# Recognition of a SecY-interacting protein by a nanobody

A surface that mixes hydrocarbon with charge poses a double problem: a partner must cover the nonpolar groups while compensating the polar ones for the water they lose. This site on the SecY-interacting protein from Oceanospirillaceae was such a surface, combining a partly polar helix, hydrophobic strand residues and acidic loops.

Target sequence: MTQSASTAQALDRFIDRVLEHQLQQAGRLPLIAFDTQWRSDCYQSEADAGTPTQWRPVRQADISDLFERIGLALEQPIHPDIVTFYSRYWSDPLPALHQSDRLTLLQLWNPEDGERLRSNLLGHALMKTRQKQPLTLFFATTEPDDMFISLNNNDGSVWLEAPGKKPLRKIADSLTAFLDALQPDTLQDQE

Starting nanobody: QVQLVESGGGLVQAGDSLRLSCAASGRMSGILALGWFRQAPGKERERVASISTSGGSTDYADSVKGRFTISRDNAKRTLYLQMNTLKPEDTAVYYCAALYFLFYDYWGQGTQVTVSS

This is the structural model for those sequences.
């Protein structure tokens, strides 16, 4: 499985900006209810079920075959930038701003979350195939629209998309460039 | 998995108001938005309103703007749809749904709203 050192470094820089921003704006890490049946390394402490518990993005320790399996199902390798993007950290989704536009970066909370991502990426890829469009791989959603942000699997360019349509507008030449242009937004507590 | 249960549907007259509730339980982590959808007989399911979980940003179908209001009570894990000035065209089964990644993958069973003239 091929990974991207430049995207890994850009993601590290972005996560650093997220944590710095969070400390300055909220004075603490965000809270999420502790779920004993949906464990994650992101929790900063053990707690009883339902207890608001601090969390943060943390590096993934184990190597997964998730994107190898996705690539086999799609009969083409997955672009290293996407593999790195979803394989470097465990995290809840991360709000951000790109040139003042609000978005949410998708991430995986735990290994089981990866199977749901696989199902969603395969569903998206099948729609692109039926529409005879190039394979793209989503990695962020936008607000308030139903649009999403994806990477072209062939050349790594980053695009704005709407469901059922051709990609609307190129946003960046690469995922690395896109991530380096992001500003963090404050993480809200979740129940 | 998240579980969603709608309530508050019923039979009302045109011009009346009605408030739908959706109780959420189970795995809440990773939900990006909650939404109300409806399906009238012989029609495709359509989004009525949605609210993001991170910023509280709301969106509405044009047909309900100014009449319907989506809101949530995080402490009670409950999503609401306040429906004012109801019309016969609002007659439908209303569903609560949760957005993960790119798709609304989790749905309630629906609650019937019938608006008579």
């Amino acid at each position: 499985m091929t990974q991207s050192a430049s995207t890994a470094q850009a993601l590290d820089r972005f996560i650093d900006r997220v944590l710095e921003h969070q400390l300055q704006q909220a004075g603490r890490l965000p809270l999420i209810a502790f779920d004993t049946q949906w464990r994650s390394d992101c929790y900063q402490s053990e707690a009883d079920a339902g207890t608001p518990t601090q969390w943060r993005p943390v590096r993934q320790a184990d190597i997964s075959d998730l994107f190898e399996r996705i690539g086999l199902a799609l009969e083409q390798p997955i672009h290293p930038d996407i593999v790195t993007f979803y394989s470097r950290y465990w995290s809840d989704p991360l709000p951000a701003l790109h040139q003042s536009d609000r978005l949410t970066l998708l991430q995986l909370w735990n290994p089981e979350d990866g199977e749901r991502l696989r199902s969603n990426l395969l569903g998206h890829a099948l729609m692109k195939t039926r529409q005879k469009q190039p394979l793209t791989l989503f990695f962020a959603t936008t607000e308030p629209d139903d649009m999403f942000i994806s990477l072209n699997n062939n050349d790594g360019s980053v695009w704005l998309e709407a469901p059922g349509k051709k990609p609307l507008r190129k946003i960046a030449d690469s995922l690395t460039a896109f991530l380096d242009a992001l500003q963090p937004d404050t993480l809200q507590d979740q129940e | 998995q998240v579980q969603l249960v709608e309530s508050g549907g019923g039979l009302v007259q045109a011009g009346d108001s009605l408030r739908l509730s959706c109780a959420a339980s189970g795995r809440m982590s990773g939900i990006l938005a909650l939404g109300w959808f409806r399906q009238a007989p012989g029609k495709e399911r359509e989004r009525v309103a949605s609210i993001s979980t991170s910023g509280g940003s709301t969106d509405y179908a044009d047909s309900v703007k100014g009449r319907f209001t989506i809101s949530r009570d995080n402490a009670k894990r409950t999503l609401y749809l306040q429906m004012n000035t109801l019309k016969p065209e609002d007659t439908a089964v209303y569903y609560c749904a949760a957005l993960y990644f790119l798709f609304y993958d989790y749905w309630g069973q629906g609650t019937q709203v019938t608006v008579s003239s």

Nothing was measured; all structures and effects on binding were predictions of a model. Each trial mutated the reference, the best nanobody so far, and was compared with it. Numbering runs sequentially along each chain, without an antibody scheme.

## The acidic loop and the helix

In trial 1, S52→T with Y106→D made a stronger predicted binder. In CDR2, S52 had only grazed target E143, whereas threonine hydrogen-bonded to it and lay against the target's E143–D145 loop. In CDR3, aspartate replaced tyrosine's packing on target R116 with a salt bridge. Either could have contributed, and both entered the reference.

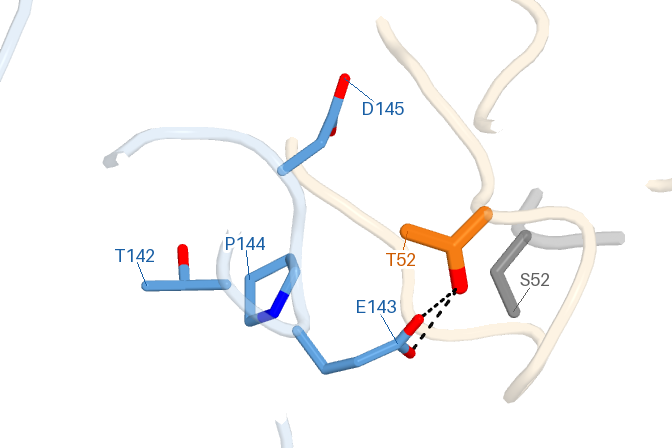
S52→T beside target T142, E143, P144 and D145, with the old side chain gray, the new one orange and target residues blue. Throughout, dashed lines are the polar contacts of just the one model drawn; the discussion ignores those that don't recur across predictions.

The F103→L and D106→W mutations of trial 2 seemed to hurt predicted binding. The phenylalanine had stretched along the target helix over N120, G123, H124 and M127; leucine reached only N120. Tryptophan rested against target R116 but could not replace the salt bridge.

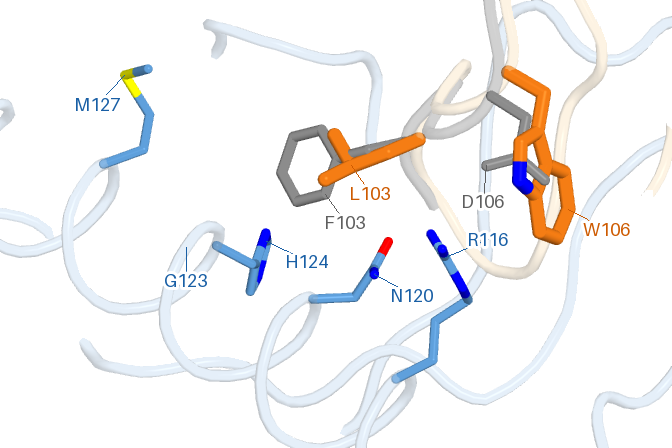
F103→L and D106→W with target R116, N120, G123, H124 and M127.

In trial 3, the S57→N, F103→Q form gripped the target less tightly in the model. Asparagine preserved the hydrogen bond to target E143 but gave up packing there and on P144. Glutamine kept the backbone bond to target N120 while leaving G123, H124 and M127. Reduced surface contact was a plausible cause.

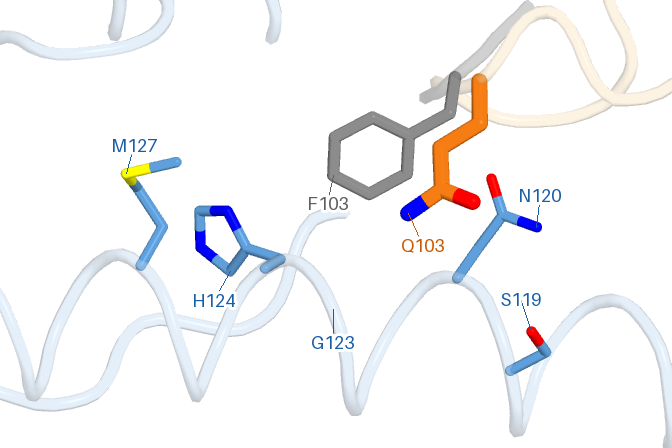
F103→Q with target S119, N120, G123, H124 and M127.

Trial 4 tried T52→S with Y104→W; computed binding dropped. Serine, lacking threonine's methyl group, scarcely reached target E143, and tryptophan lost tyrosine's hydrogen bond to target D145. Binder S50 and S57 also lost their bonds to this loop, suggesting an interdependent network.

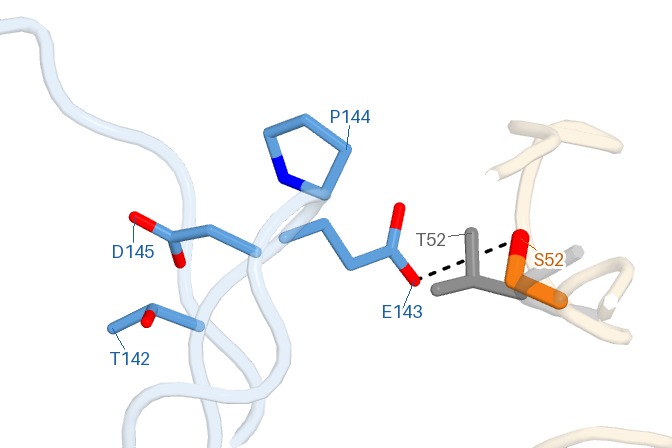
T52→S with target T142, E143, P144 and D145.

## The surfaces facing CDR1 and CDR2

R27→Y with T58→K, in trial 5, appeared to impair modelled binding. Tyrosine removed a positive charge near target R116 and lay against target D35 and W38, while lysine found no lasting partner. These local changes did not explain the decline, though binder A33, S50 and T52 lost contacts with the acidic loop.

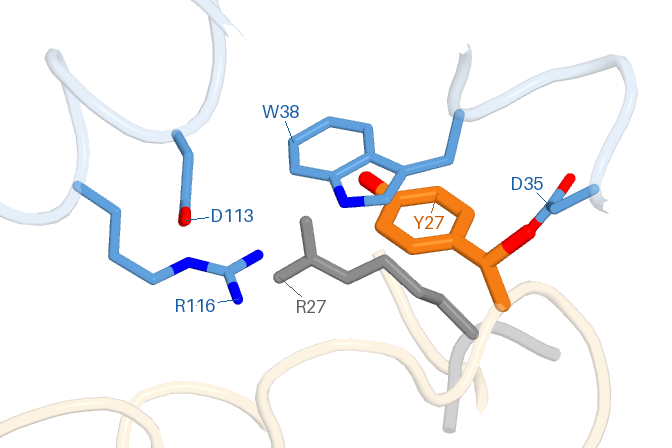
R27→Y with target D35, W38, D113 and R116.

In trial 6, S29→D with Y104→L made a far weaker predicted binder. Serine had touched target I32, and tyrosine had hydrogen-bonded to target D145, which a leucine side chain cannot do. The model could not place this variant reliably, so any structural explanation remained uncertain.

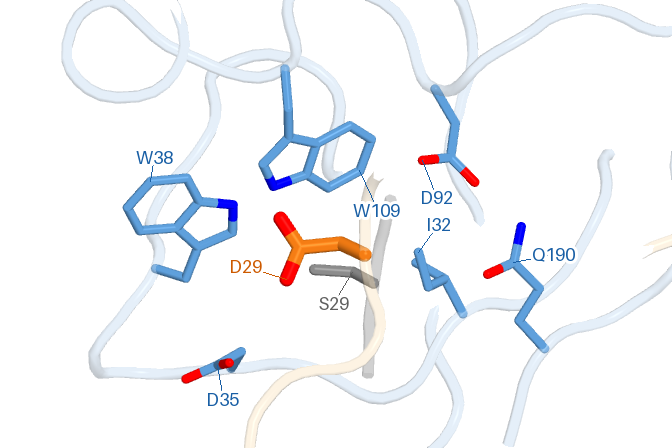
S29→D, laid onto the reference pose, with target I32, D35, W38, D92 and W109.

The S54→N and G55→S mutations of trial 7 seemed to help predicted binding. Position 54 remained at the fringe of the interface, but the new serine at 55 hydrogen-bonded to target E143, which glycine had hardly touched. Another donor for that carboxylate was the likelier explanation, although neither mutation was tested alone. Both were carried forward.

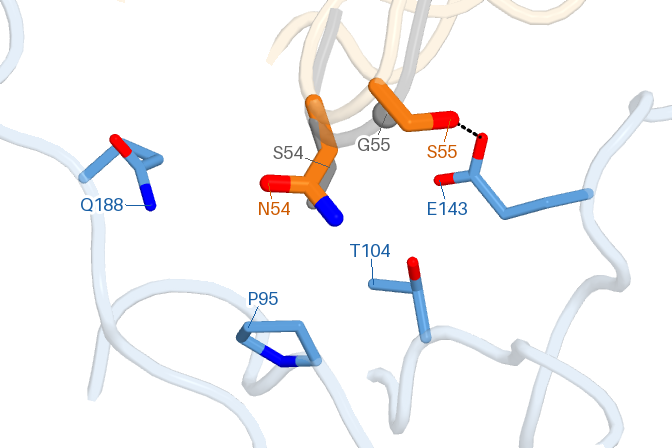
S54→N and G55→S with target P95, T104, E143 and Q188.

In trial 8, the R27→K, L32→Y form was predicted to grip far less tightly. Lysine kept arginine's contact with target W38 and added others, including a salt bridge to target D92. Tyrosine, however, left leucine's seat on target P93 and L106 for T104 and T141, and binder T52 lost hold of target E143. The larger ring may have fitted poorly.

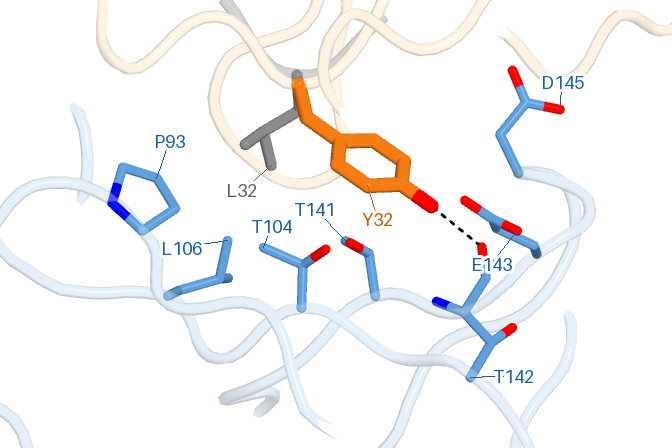
L32→Y with target P93, T104, L106, T141 and E143.

Trial 9 tried T52→N with Y100→F; computed binding held roughly steady, and the reference stood. Asparagine retained the hydrogen bond to target E143 but not the packing on P144 and D145, a loss perhaps offset by new CDR1 contacts. Phenylalanine lay against target R116 as tyrosine had, suggesting that the hydroxyl was dispensable.

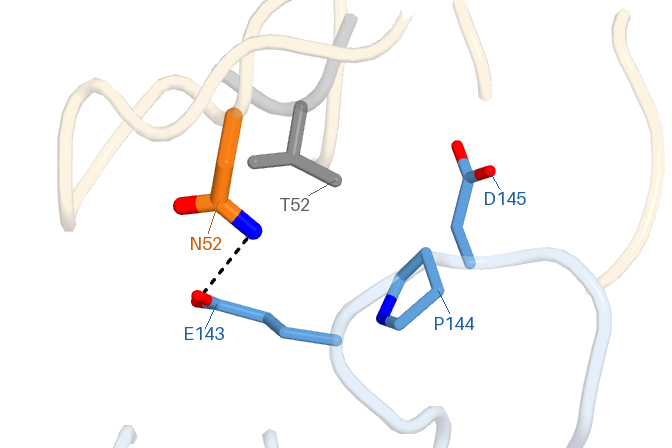
T52→N with target E143, P144 and D145.

## The hydrophobic patch and its polar borders

L102→A with D105→V, in trial 10, appeared to impair modelled binding. Alanine still touched target F138 and F148 but fell short of H124. Valine surrendered aspartate's salt bridge to target R116 and hydrogen bond to N120. New packing by binder F103 evidently did not compensate.

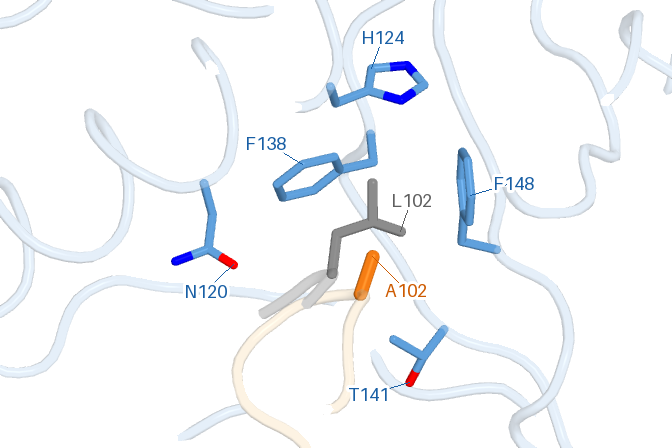
L102→A with target N120, H124, F138, T141 and F148.

In trial 11, S55→L with D105→L made a far weaker predicted binder. L55 lay against target R102 and E143, still bonding to the latter through a backbone interaction. L105 touched target R116 but lacked the salt bridge and the bond to N120. Together with trial 10, this suggested that hydrocarbon was a poor substitute for the carboxylate at 105.

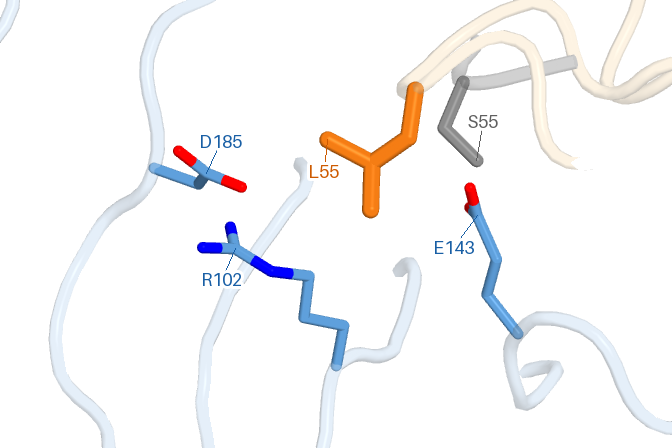
S55→L with target R102, E143 and D185.

The T52→S and N54→S reversions of trial 12 seemed to hurt predicted binding. S52 kept the hydrogen bond to target E143, but packing on the acidic loop fell away there and at binder A33 and S57. Position 54 was marginal before and after, so the missing methyl group at 52 was the more plausible cause.

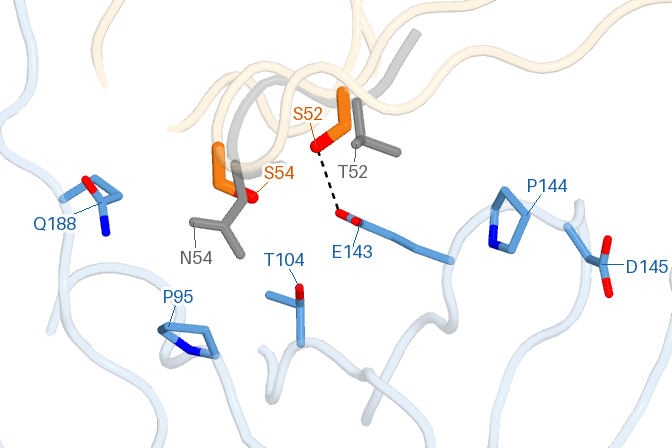
T52→S and N54→S with target P95, T104, E143, P144, D145 and Q188.

In trial 13, the S57→T, F101→S form held the target less tightly in the model. Threonine reproduced the contacts of S57. The F101 ring, however, had nestled among target L106, L108, D113, R116, L117, N120 and F138, whereas serine only touched F138 and hydrogen-bonded to N120. Vacating this largely nonpolar pocket probably accounted for the loss.

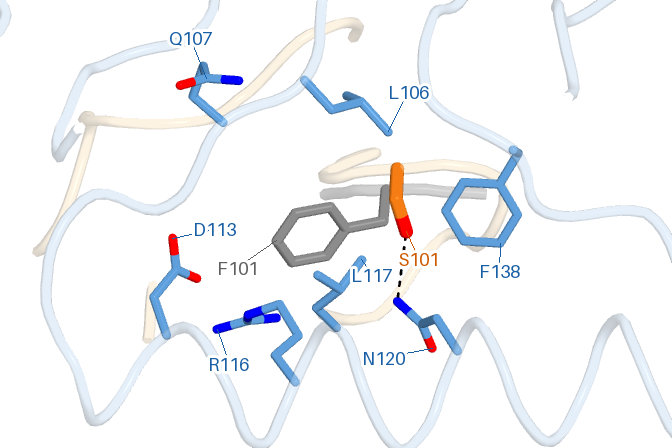
F101→S with target L106, D113, R116, L117, N120 and F138.

Trial 14 tried T52→N with F103→I; computed binding stayed about level, and neither was kept. Asparagine behaved as in trial 9, again accompanied by new CDR1 contacts. Isoleucine touched only target N120, so phenylalanine's longer reach along the helix was apparently not essential and might not alone explain trials 2 and 3.

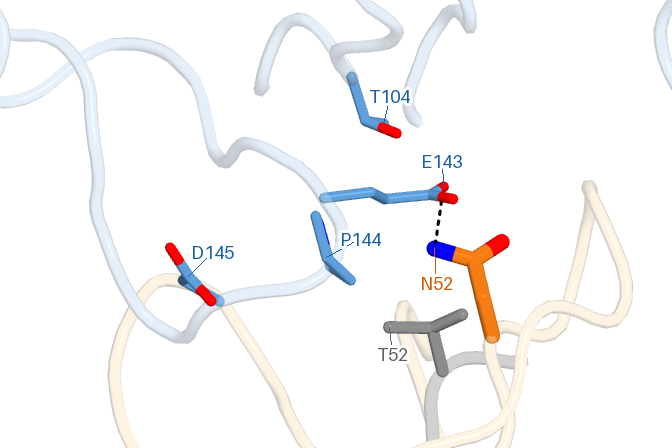
T52→N with target T104, E143, P144 and D145.

## Charge pairs and flanking contacts

S29→T with L99→K, in trial 15, appeared to improve modelled binding. In the reference, S29 only brushed target W38; threonine settled against target I32, W38 and W109. Leucine had offered only hydrocarbon to target D145, whereas lysine kept that packing and added a salt bridge and a hydrogen bond to its backbone. Both mutations plausibly contributed, and both were retained.

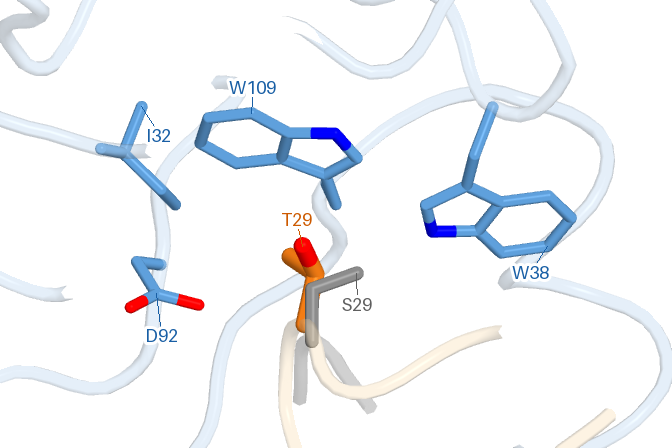
S29→T with target I32, W38, D92 and W109.

In trial 16, N54→S with D106→Y made an about equally effective predicted binder, leaving the reference unchanged. Serine loosened the contact that N54 now made with target P95. Tyrosine found no steady partner, and binder positions 105 and 106 both lost their salt bridges to target R116. The contacts did not explain why this cost so little.

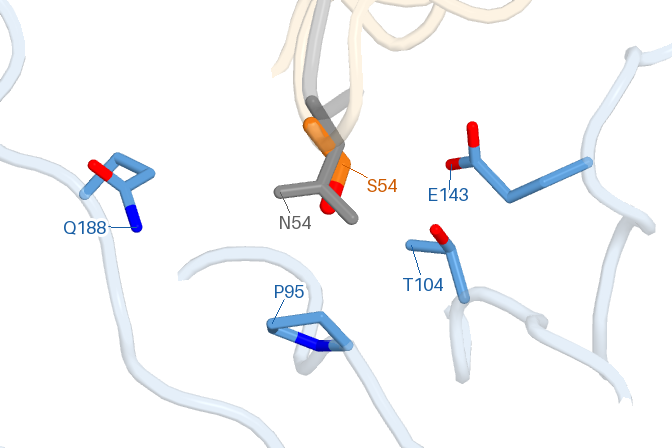
N54→S with target P95, T104, E143 and Q188.

## The interface as a whole

The best design came from trial 15 and was predicted to bind far better than the start, with a confidently modelled interface. It carried S29→T, S52→T, S54→N, G55→S, L99→K and Y106→D.

Final sequence: QVQLVESGGGLVQAGDSLRLSCAASGRMTGILALGWFRQAPGKERERVASITTNSGSTDYADSVKGRFTISRDNAKRTLYLQMNTLKPEDTAVYYCAAKYFLFYDDWGQGTQVTVSS

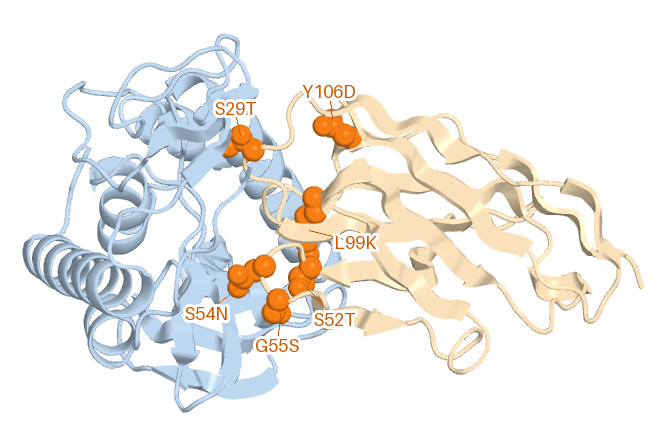
The final complex, with the target pale blue, the binder pale orange and side chains that differ from the start as orange spheres.

The predictions favored a hydrophobic CDR3 tip flanked by well-matched polar groups, although paired mutations left each residue's role an inference. Binder F101 filled the pocket between helix and strands, L102 covered target H124, F138 and F148, and F103 followed the helix, where isoleucine was also tolerated. Toward target R116 and N120, aspartate was favored at binder position 105, with weaker evidence at 106.

At the acidic loop, the predictions favored hydrogen-bond donors: binder S50, S55, S57 and Y104, threonine or asparagine at 52, and a positively charged K99. In CDR1 they favored packing by T29 and L32. The changes to avoid, on this evidence, were small side chains at 101 and 102, serine at 52, hydrocarbon at 105, loss of the tyrosine at 104, and possibly a bulky ring at 32 or an acid at 29.